Designing a nanobody against cod hemoglobin subunit alpha-2

The target was hemoglobin subunit alpha-2 from Gadus morhua.

Target sequence: SLSSKQKATVKDFFSKMSTRSDDIGAEALSRLVAVYPQTKSYFSHWKDASPGSAPVRKHGITTMGGVYDAVGKIDDLKGGLLSLSELHAFMLRVDPVNFKLLAHCMLVCMSMIFPEEFTPQVHVAVDKFLAQLALALAEKYR

Starting nanobody, numbered sequentially along its chain: EVQLVESGGGLVQPGRSLTLSCAASGFTVIFYHMGWYRQAPGKQRELVAAIFLGRINYADSVKGRFTISRDNAKNSIYLQMNSLRPEDTALYYCALRTEYPRDLDSPVFAYWGQGTQVTVSS

A model of the two together, with the target as the first chain:
């Protein structure tokens, strides 16, 4: 679980990256289908999986919106995610295993876009947060 | 412990401007959908403007005249209202969504402030 200091670290970093959250979402999704080609079946309607394509950017915006909502509820992810099924249906279109893969891609993109801010301490805290989010999604997934 | 406190309302002449403020406590504004609603006498509440991250949505009736903004340091949102008209007369509410919406452009809000009255008359 996250310490109080780690929760503050997550909130601070997500606030700093908010101006680029659309870019991170699009880049992470594009990377997901390139690095984990088994995930392509969930996005078969995407003819162009580049981060500049409209469907990738739109899905990335939705995904990052859900992640930001989850950061706001970091003290009680299970209880605070009242719309968890809507989050899964709109944001991920995938089972919880694919969210873990997306989280890996998000961490890479965060380090590439915010290299000075994404310190090892931020990395550990954000990684833990995304793992807890993945777990909360897995408990609610049908 | 969630609180939303609106201020800045008043009586103004048509064509003038007002800035509404909403101070939030109990949560951090950057992580939630927030917005402004208004309710004129005898009418239902209607969405005026909403903000989440870098996305902003306005009712058609206020586009080009009203601007919603967020100040993360003050944990507040604002509504700049220019070129005010008598039909803008209403009780204005700051609003917070606690559930993630299916449609990012049409949020359903769960928490409301007490409201601040805006009256536009000559």
């Amino acid at each position: 679980s996250l310490s109080s200091k780690q929760k503050a670290t997550v909130k601070d970093f997500f606030s700093k990256m908010s101006t680029r959250s659309d870019d991170i979402g699009a880049e992470a999704l594009s990377r997901l289908v390139a690095v984990y080609p088994q995930t392509k079946s969930y996005f078969s309607h995407w003819k162009d999986a580049s981060p500049g394509s409209a469907p990738v950017r739109k899905h990335g915006i939705t995904t990052m919106g859900g992640v930001y909502d989850a950061v706001g509820k970091i003290d009680d992810l299970k209880g605070g995610l009242l719309s968890l099924s809507e989050l899964h249906a709109f944001m991920l279109r995938v089972d919880p295993v694919n969210f873990k893969l997306l989280a890996h891609c998000m961490l890479v993109c965060m380090s590439m876009i915010f290299p000075e801010e994404f310190t090892p301490q931020v990395h550990v805290a954000v990684d833990k947060f995304l793992a807890q989010l993945a777990l909360a999604l897995a408990e609610k997934y049908r | 412990e969630v609180q939303l406190v609106e201020s800045g309302g008043g009586l103004v002449q048509p064509g003038r401007s007002l800035t509404l403020s909403c101070a939030a406590s109990g949560f951090t504004v950057i992580f939630y959908h927030m917005g402004w609603y208004r309710q004129a006498p005898g009418k239902q509440r209607e969405l005026v403007a909403a903000i989440f991250l870098g996305r902003i949505n306005y009712a058609d009736s206020v586009k080009g005249r009203f601007t919603i903004s967020r100040d993360n340091a003050k944990n507040s949102i604002y509504l700049q209202m220019n070129s005010l008209r008598p039909e803008d007369t209403a009780l204005y509410y700051c609003a917070l969504r606690t559930e993630y919406p299916r449609d990012l452009d049409s949020p359903v809000f769960a928490y409301w402030g007490q409201g601040t009255q805006v009256t536009v008359s000559s």

All structures and effects on binding described here were computed, not measured.

1. T98K+Y100W+R102H, all in CDR3, left predicted binding about the same. The backbone of binder Thr98 had formed a hydrogen bond with target Lys73, whereas Lys98 only brushed the target. Binder positions 100 and 102 had little or no contact before or after, which may explain their tolerance of new side chains. The starting design remained the template, the best design so far on which each trial was built.

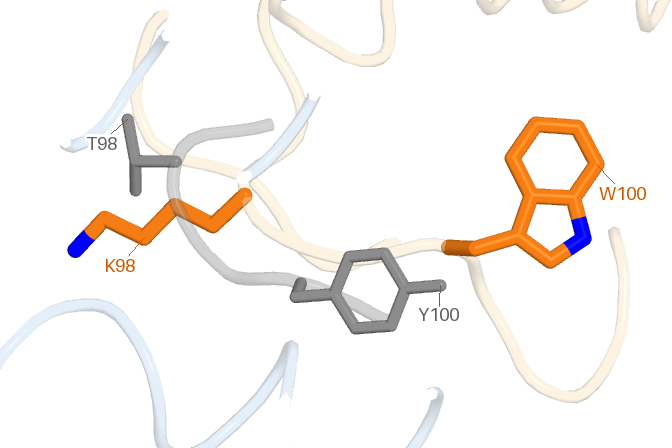
Y100W and T98K with the old binder laid onto the new pose, old side chains in gray and new ones in orange, and no target residue (blue in close-ups) near enough to draw. These views use one predicted model apiece and draw its polar contacts as dashes; some don't hold up in repeat predictions, and the text doesn't count them.

2. F52R+G54Q, in CDR2, came out ahead in the prediction and became the template. Binder Phe52 had rested on target Gly65; Arg52 hydrogen-bonded to that residue's backbone and formed salt bridges with target Asp69 and Glu86. Binder Gly54 had made no lasting contact, while Gln54 lay against target Thr19 and Asp22 and hydrogen-bonded to the latter. A positive charge and an amide both suit an acidic, polar surface, but the trial did not separate their contributions.

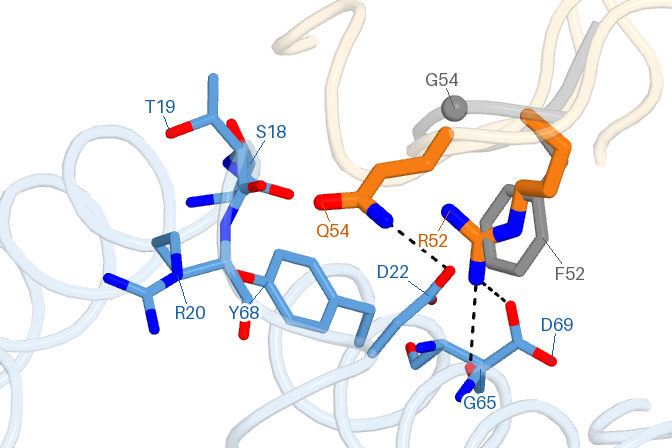
F52R and G54Q near target Thr19, Asp22, Gly65 and Asp69.

3. L53V was predicted to bind worse and was dropped. Binder Val53 still touched target Tyr68, as leucine had, but the nanobody shifted and its Ile30 lost contact with target Ser15. The shorter side chain may have required the binder to settle differently to reach the tyrosine ring.

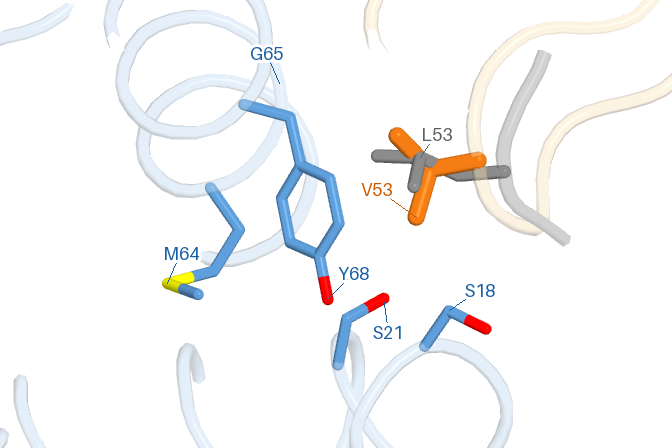
L53V among target Ser18, Ser21, Met64, Gly65 and Tyr68.

4. For L53Y+T98V, the predicted effect was strongly negative, and the template stood. Binder Leu53 had sat against target Tyr68, while Thr98 only grazed target Lys73 and Ser83. The variant could not be placed reliably on the target. Crowding by a bulky ring at position 53 was a plausible cause, although a role for Val98 could not be excluded.

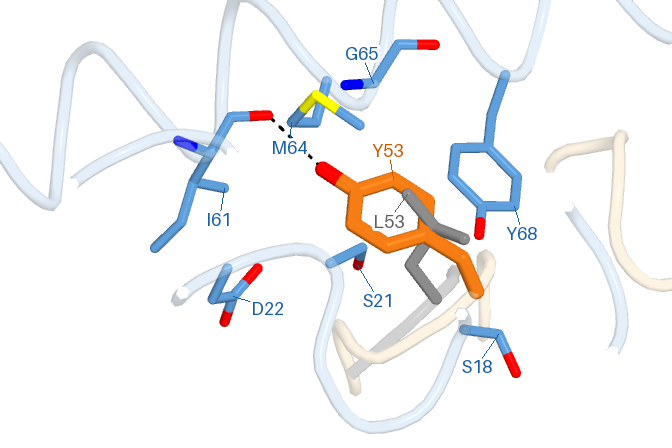
L53Y with target Ser18, Asp22, Ile61, Met64 and Tyr68.

5. Q54Y came out far behind in the prediction and was discarded. Binder Gln54 had fitted against target Thr19 and Asp22, hydrogen-bonding to the aspartate; with tyrosine, no dependable binding arrangement emerged. A large, rigid ring probably could not reproduce the fit of a slender, flexible amide.

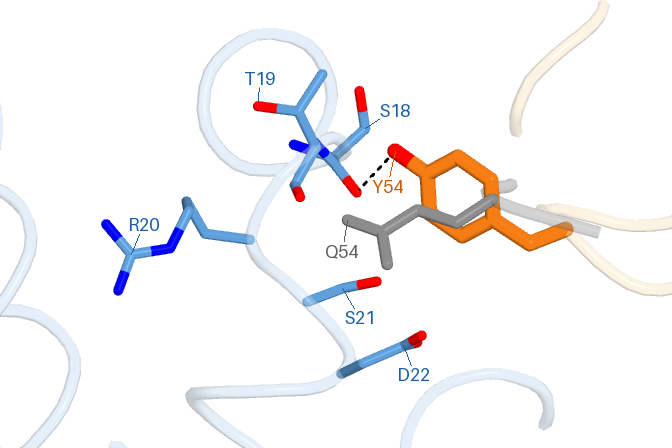
Q54Y beside the target stretch from Ser18 to Asp22.

6. F31T, in CDR1, was predicted to bind far worse, so Phe31 stayed. Its ring had covered a patch formed by target Lys11, Phe14, Tyr68, Val71 and Gly72, and without it the binder's position became uncertain. Threonine was likely too small and polar to cover this largely hydrophobic surface, suggesting that the phenylalanine served as an anchor.

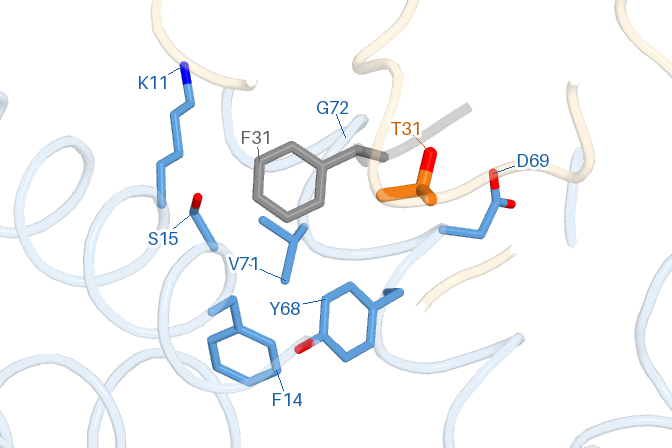
F31T with target Lys11, Phe14, Tyr68, Val71 and Gly72.

7. I30Y+H33R+E99H had a large negative predicted effect and was not kept. Binder Ile30 had touched target Ser15, Ser18 and Tyr68, whereas His33 and Glu99 scarcely reached the target. No trustworthy pose was found for the variant. Extra bulk beside binder Phe31 or the shift toward positive charge might have interfered, but no single change could be blamed.

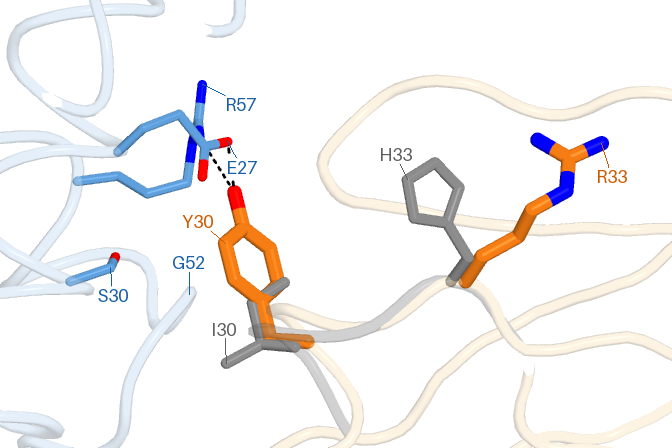
I30Y and H33R, with the old binder laid onto the new pose, near target Glu27, Ser30, Gly52 and Arg57.

8. L53I was predicted to bind better and entered the template. Binder Ile53 retained leucine's contact with target Tyr68 and added Ser18. Next door, binder Gln54 gained contact with target Arg20 and a hydrogen bond to the backbone of Ser21. Isoleucine matches leucine in size but branches closer to the backbone, so the gain probably came from shape.

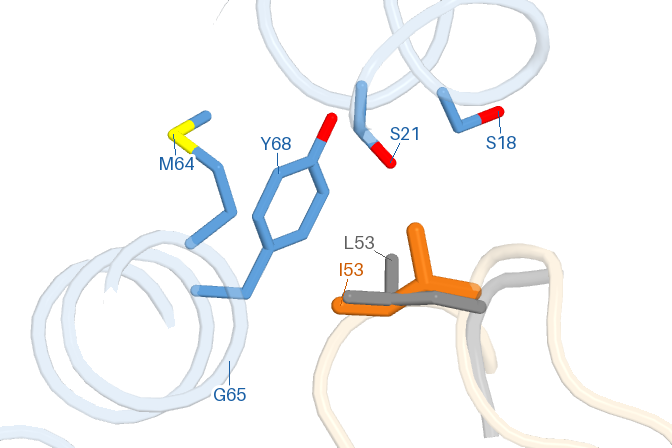
L53I among target Ser18, Ser21, Met64, Gly65 and Tyr68.

9. Y100I+P101W+R102M fell far behind in the prediction and was set aside. This part of CDR3 had hardly met the target. Now binder Ile100 touched target Asp69 and Glu86, the Trp101 backbone hydrogen-bonded to target Arg93, and Met102 reached target Thr62 and Arg93. However, binder Ile30, Ile53 and Gln54 lost their respective contacts with target Tyr68, Ser18 and Thr19. The new CDR3 contacts may have come at the expense of more valuable ones.

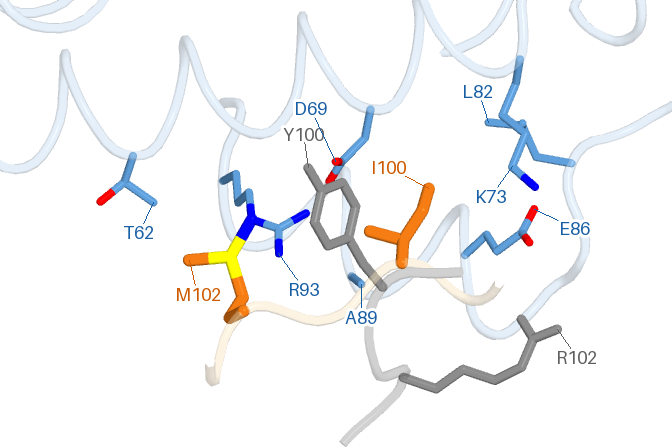
Y100I and R102M near target Thr62, Asp69, Glu86 and Arg93.

10. The predicted effect of I53V+Y100W was negative, leaving the template as it was. Binder Val53 kept isoleucine's contacts with target Ser18 and Tyr68. Binder Tyr100 had only skimmed the surface, while Trp100 touched target Ser85 and made a backbone-to-backbone hydrogen bond with Ser83. These contacts did not explain the loss, though valine had also fared poorly in trial 3.

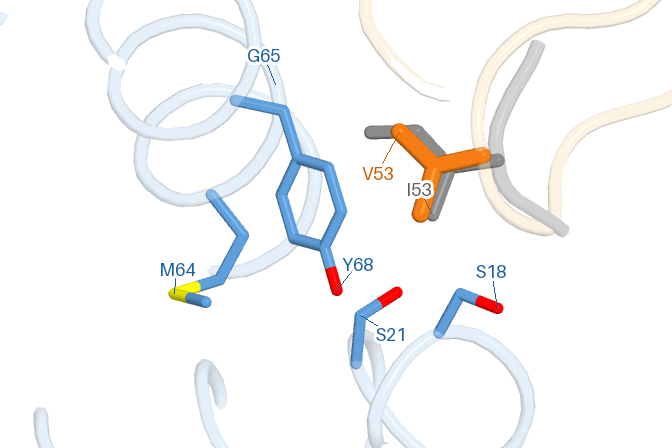
I53V with target Ser18, Ser21, Met64, Gly65 and Tyr68.

11. With R55M, the nanobody was predicted to bind far worse, and Arg55 was retained. The arginine had formed a salt bridge with target Asp22 and leaned on target Ile61; methionine held no stable contact. Losing both the charge pairing and the packing was a likely cause, at least with the rest of this template unchanged.

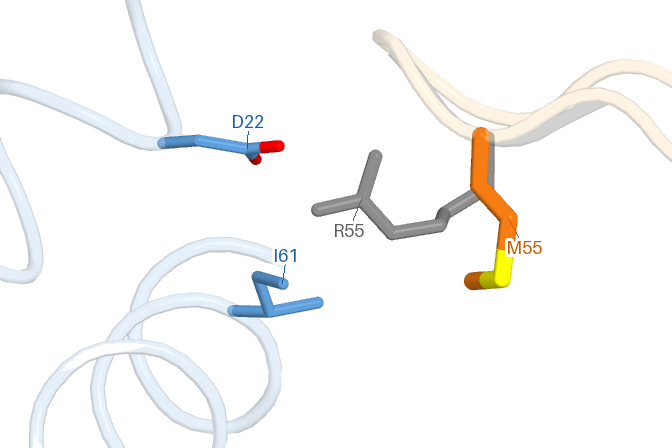
R55M beside target Asp22 and Ile61.

12. I30V+E99S+Y100W came out slightly ahead in the prediction and became the template. Binder Val30 kept target Ser15 but gave up Ser18 and Tyr68, and position 99 stayed free of lasting contact. Binder Trp100 settled against target Asp69, which tyrosine had only brushed. The larger ring, or the removal of a negative charge from a loop near acidic target residues, may have supplied the small gain.

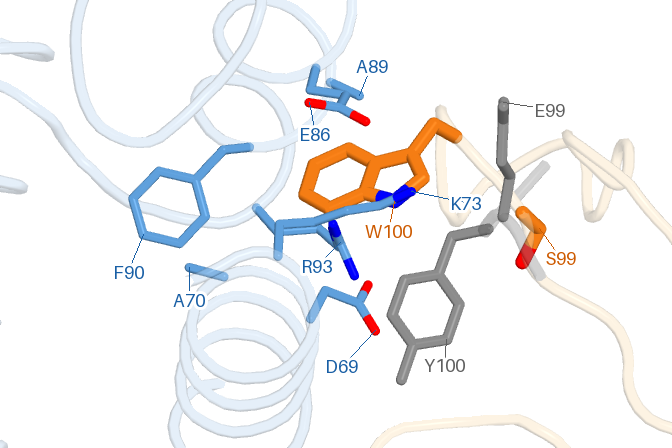
Y100W and E99S near target Asp69, Lys73, Glu86 and Phe90.

13. R102H probably had a negative predicted effect and was not adopted. Binder Arg102 had no regular partner, whereas His102 hydrogen-bonded to the backbones of target Thr62, Glu86 and Phe90 and nestled against the surrounding surface. Meanwhile, binder Trp100 lost target Asp69. The exchange may have been unfavorable, but the contacts gave no clear explanation.

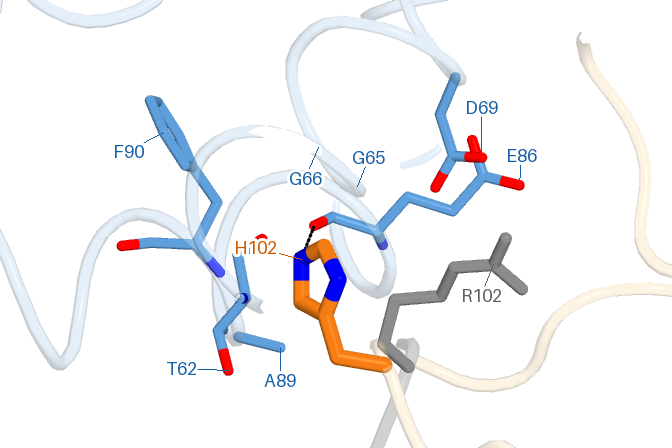
R102H among target Thr62, Gly65, Glu86, Ala89 and Phe90.

14. I53V+R55T+R102H came out about level in the prediction, so the template stayed. Binder Val53 preserved the contacts with target Ser18 and Tyr68, and His102 just reached target Ala89. Binder Thr55 lost the salt bridge to target Asp22 and only grazed Ile61, so that bridge was evidently not always essential, despite trial 11. New packing by binder Tyr32 on target Gly72, and by Arg52 on target Gly65 and Phe90, may have compensated.

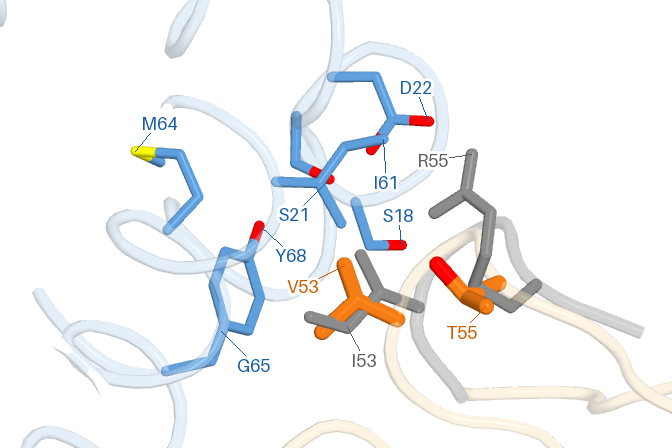
I53V and R55T with target Ser18, Asp22, Ile61 and Tyr68.

15. T98E+P101S+R102T had a roughly neutral predicted effect and was not carried forward. None of the replaced residues had held a steady contact. Binder Glu98 formed a salt bridge with target Lys73, Ser101 hydrogen-bonded to target Ser85 and Glu86, and Thr102 stayed free, while Trp100 left target Asp69 for Ile61 and Gly65. Polar bonds replace interactions with water, which may be why the additions brought no net gain.

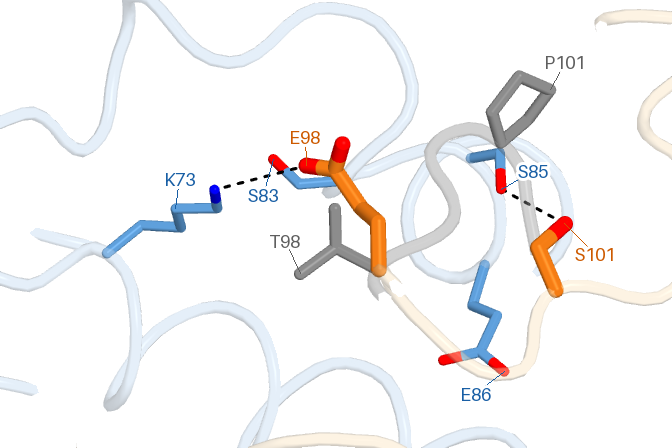
P101S and T98E, with the old binder laid onto the new pose, near target Lys73, Ser83, Ser85 and Glu86.

16. P101N was predicted to bind about as well as the template, which was kept. Unlike proline, binder Asn101 rested on target Glu86, and neighboring Trp100 and Arg102 also gained contacts. Again, a more engaged CDR3 brought no evident advantage.

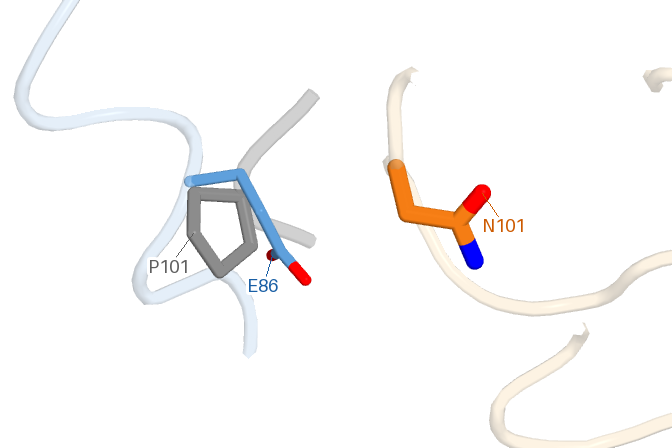
P101N beside target Glu86, with the old binder laid onto the new pose.

17. V30I+W100F+V108S came out behind in the prediction and was dropped. Binder Ile30 recovered target Ser18 and Tyr68. Binder Phe100 kept tryptophan's contact with target Asp69, added Lys73 and hydrogen-bonded through its backbone to Ser85, while position 108 remained out of contact. Framework Asn72 of the binder lost its hydrogen bond to the backbone of target Ser15. That loss may have mattered, but the cause remained unresolved.

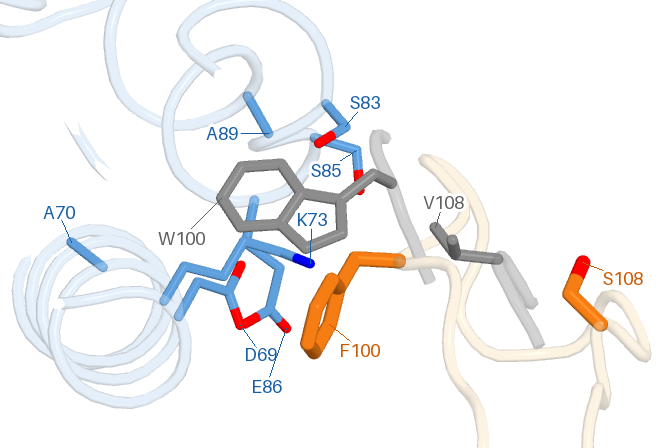
W100F and V108S with target Asp69, Lys73, Ser85 and Glu86.

18. For R52S, the predicted effect was strongly negative, and Arg52 stayed. The arginine had hydrogen-bonded to the backbone of target Gly65 and paired with Asp69; serine made no lasting contact. The nanobody shifted, and its Gln54 lost hydrogen bonds to the backbones of target Thr19 and Ser21. Arginine's reach and charge thus appeared to help position the rest of CDR2.

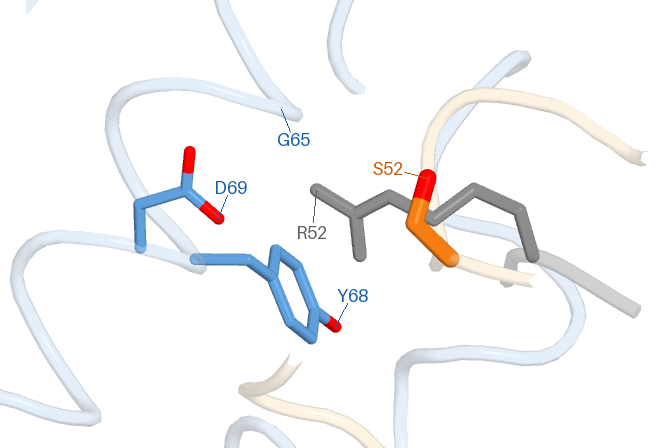
R52S near target Gly65, Tyr68 and Asp69.

19. I53V+R55T+R102N made little difference to predicted binding and was not adopted. Binder Val53 still met target Ser18 and Tyr68, Thr55 gave up the salt bridge to target Asp22, and Asn102 only brushed target Arg93. Added contacts from binder Arg52 to target Gly65, and from Gln54 to target Ser18 and Ser21, may have offset the loss, much as in trial 14.

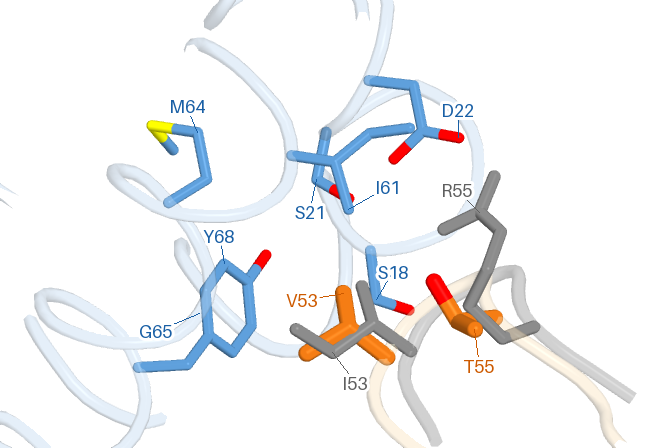
I53V and R55T among target Ser18, Ser21, Asp22, Ile61 and Tyr68.

The best design was the template from trial 12. It carried I30V+F52R+L53I+G54Q+E99S+Y100W and was predicted to bind far better than the starting nanobody, with a confidently modelled interface.

Final sequence: EVQLVESGGGLVQPGRSLTLSCAASGFTVVFYHMGWYRQAPGKQRELVAAIRIQRINYADSVKGRFTISRDNAKNSIYLQMNSLRPEDTALYYCALRTSWPRDLDSPVFAYWGQGTQVTVSS

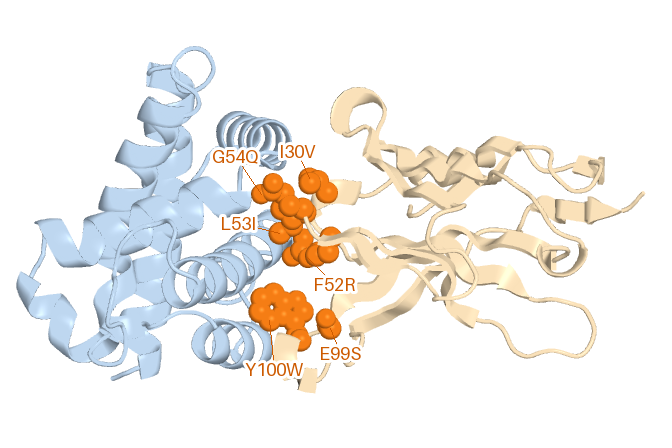
The final complex, with the target in pale blue, the binder in pale orange and the side chains that differ from the start as orange spheres.

Against this mostly helical site, the predictions favored an interface carried by CDR1 and CDR2. The binder did best with an aromatic Phe31 on the hydrophobic patch around target Phe14, Tyr68 and Val71, a long, positive Arg52 reaching target Gly65 and Asp69, a branched aliphatic Ile53 against target Ser18 and Tyr68, and a flexible, hydrogen-bonding Gln54 along target Thr19 to Asp22. Binder Arg55, paired with target Asp22, was the safest choice at its position, although threonine was tolerated alongside other changes. Binder Val30, Asn72 and Trp100 supplied supporting contacts whose separate value was not established.

The predictions disfavored small polar replacements at binder positions 31 and 52, tyrosine at 54, methionine at 55 and, as a lone change, valine at 53. Tyrosine at 30 or 53 was also suspect, though tried only in combination. Extra CDR3 contacts seldom helped, so the predictions favored preserving the fit of CDR1 and CDR2 over enlarging the interface.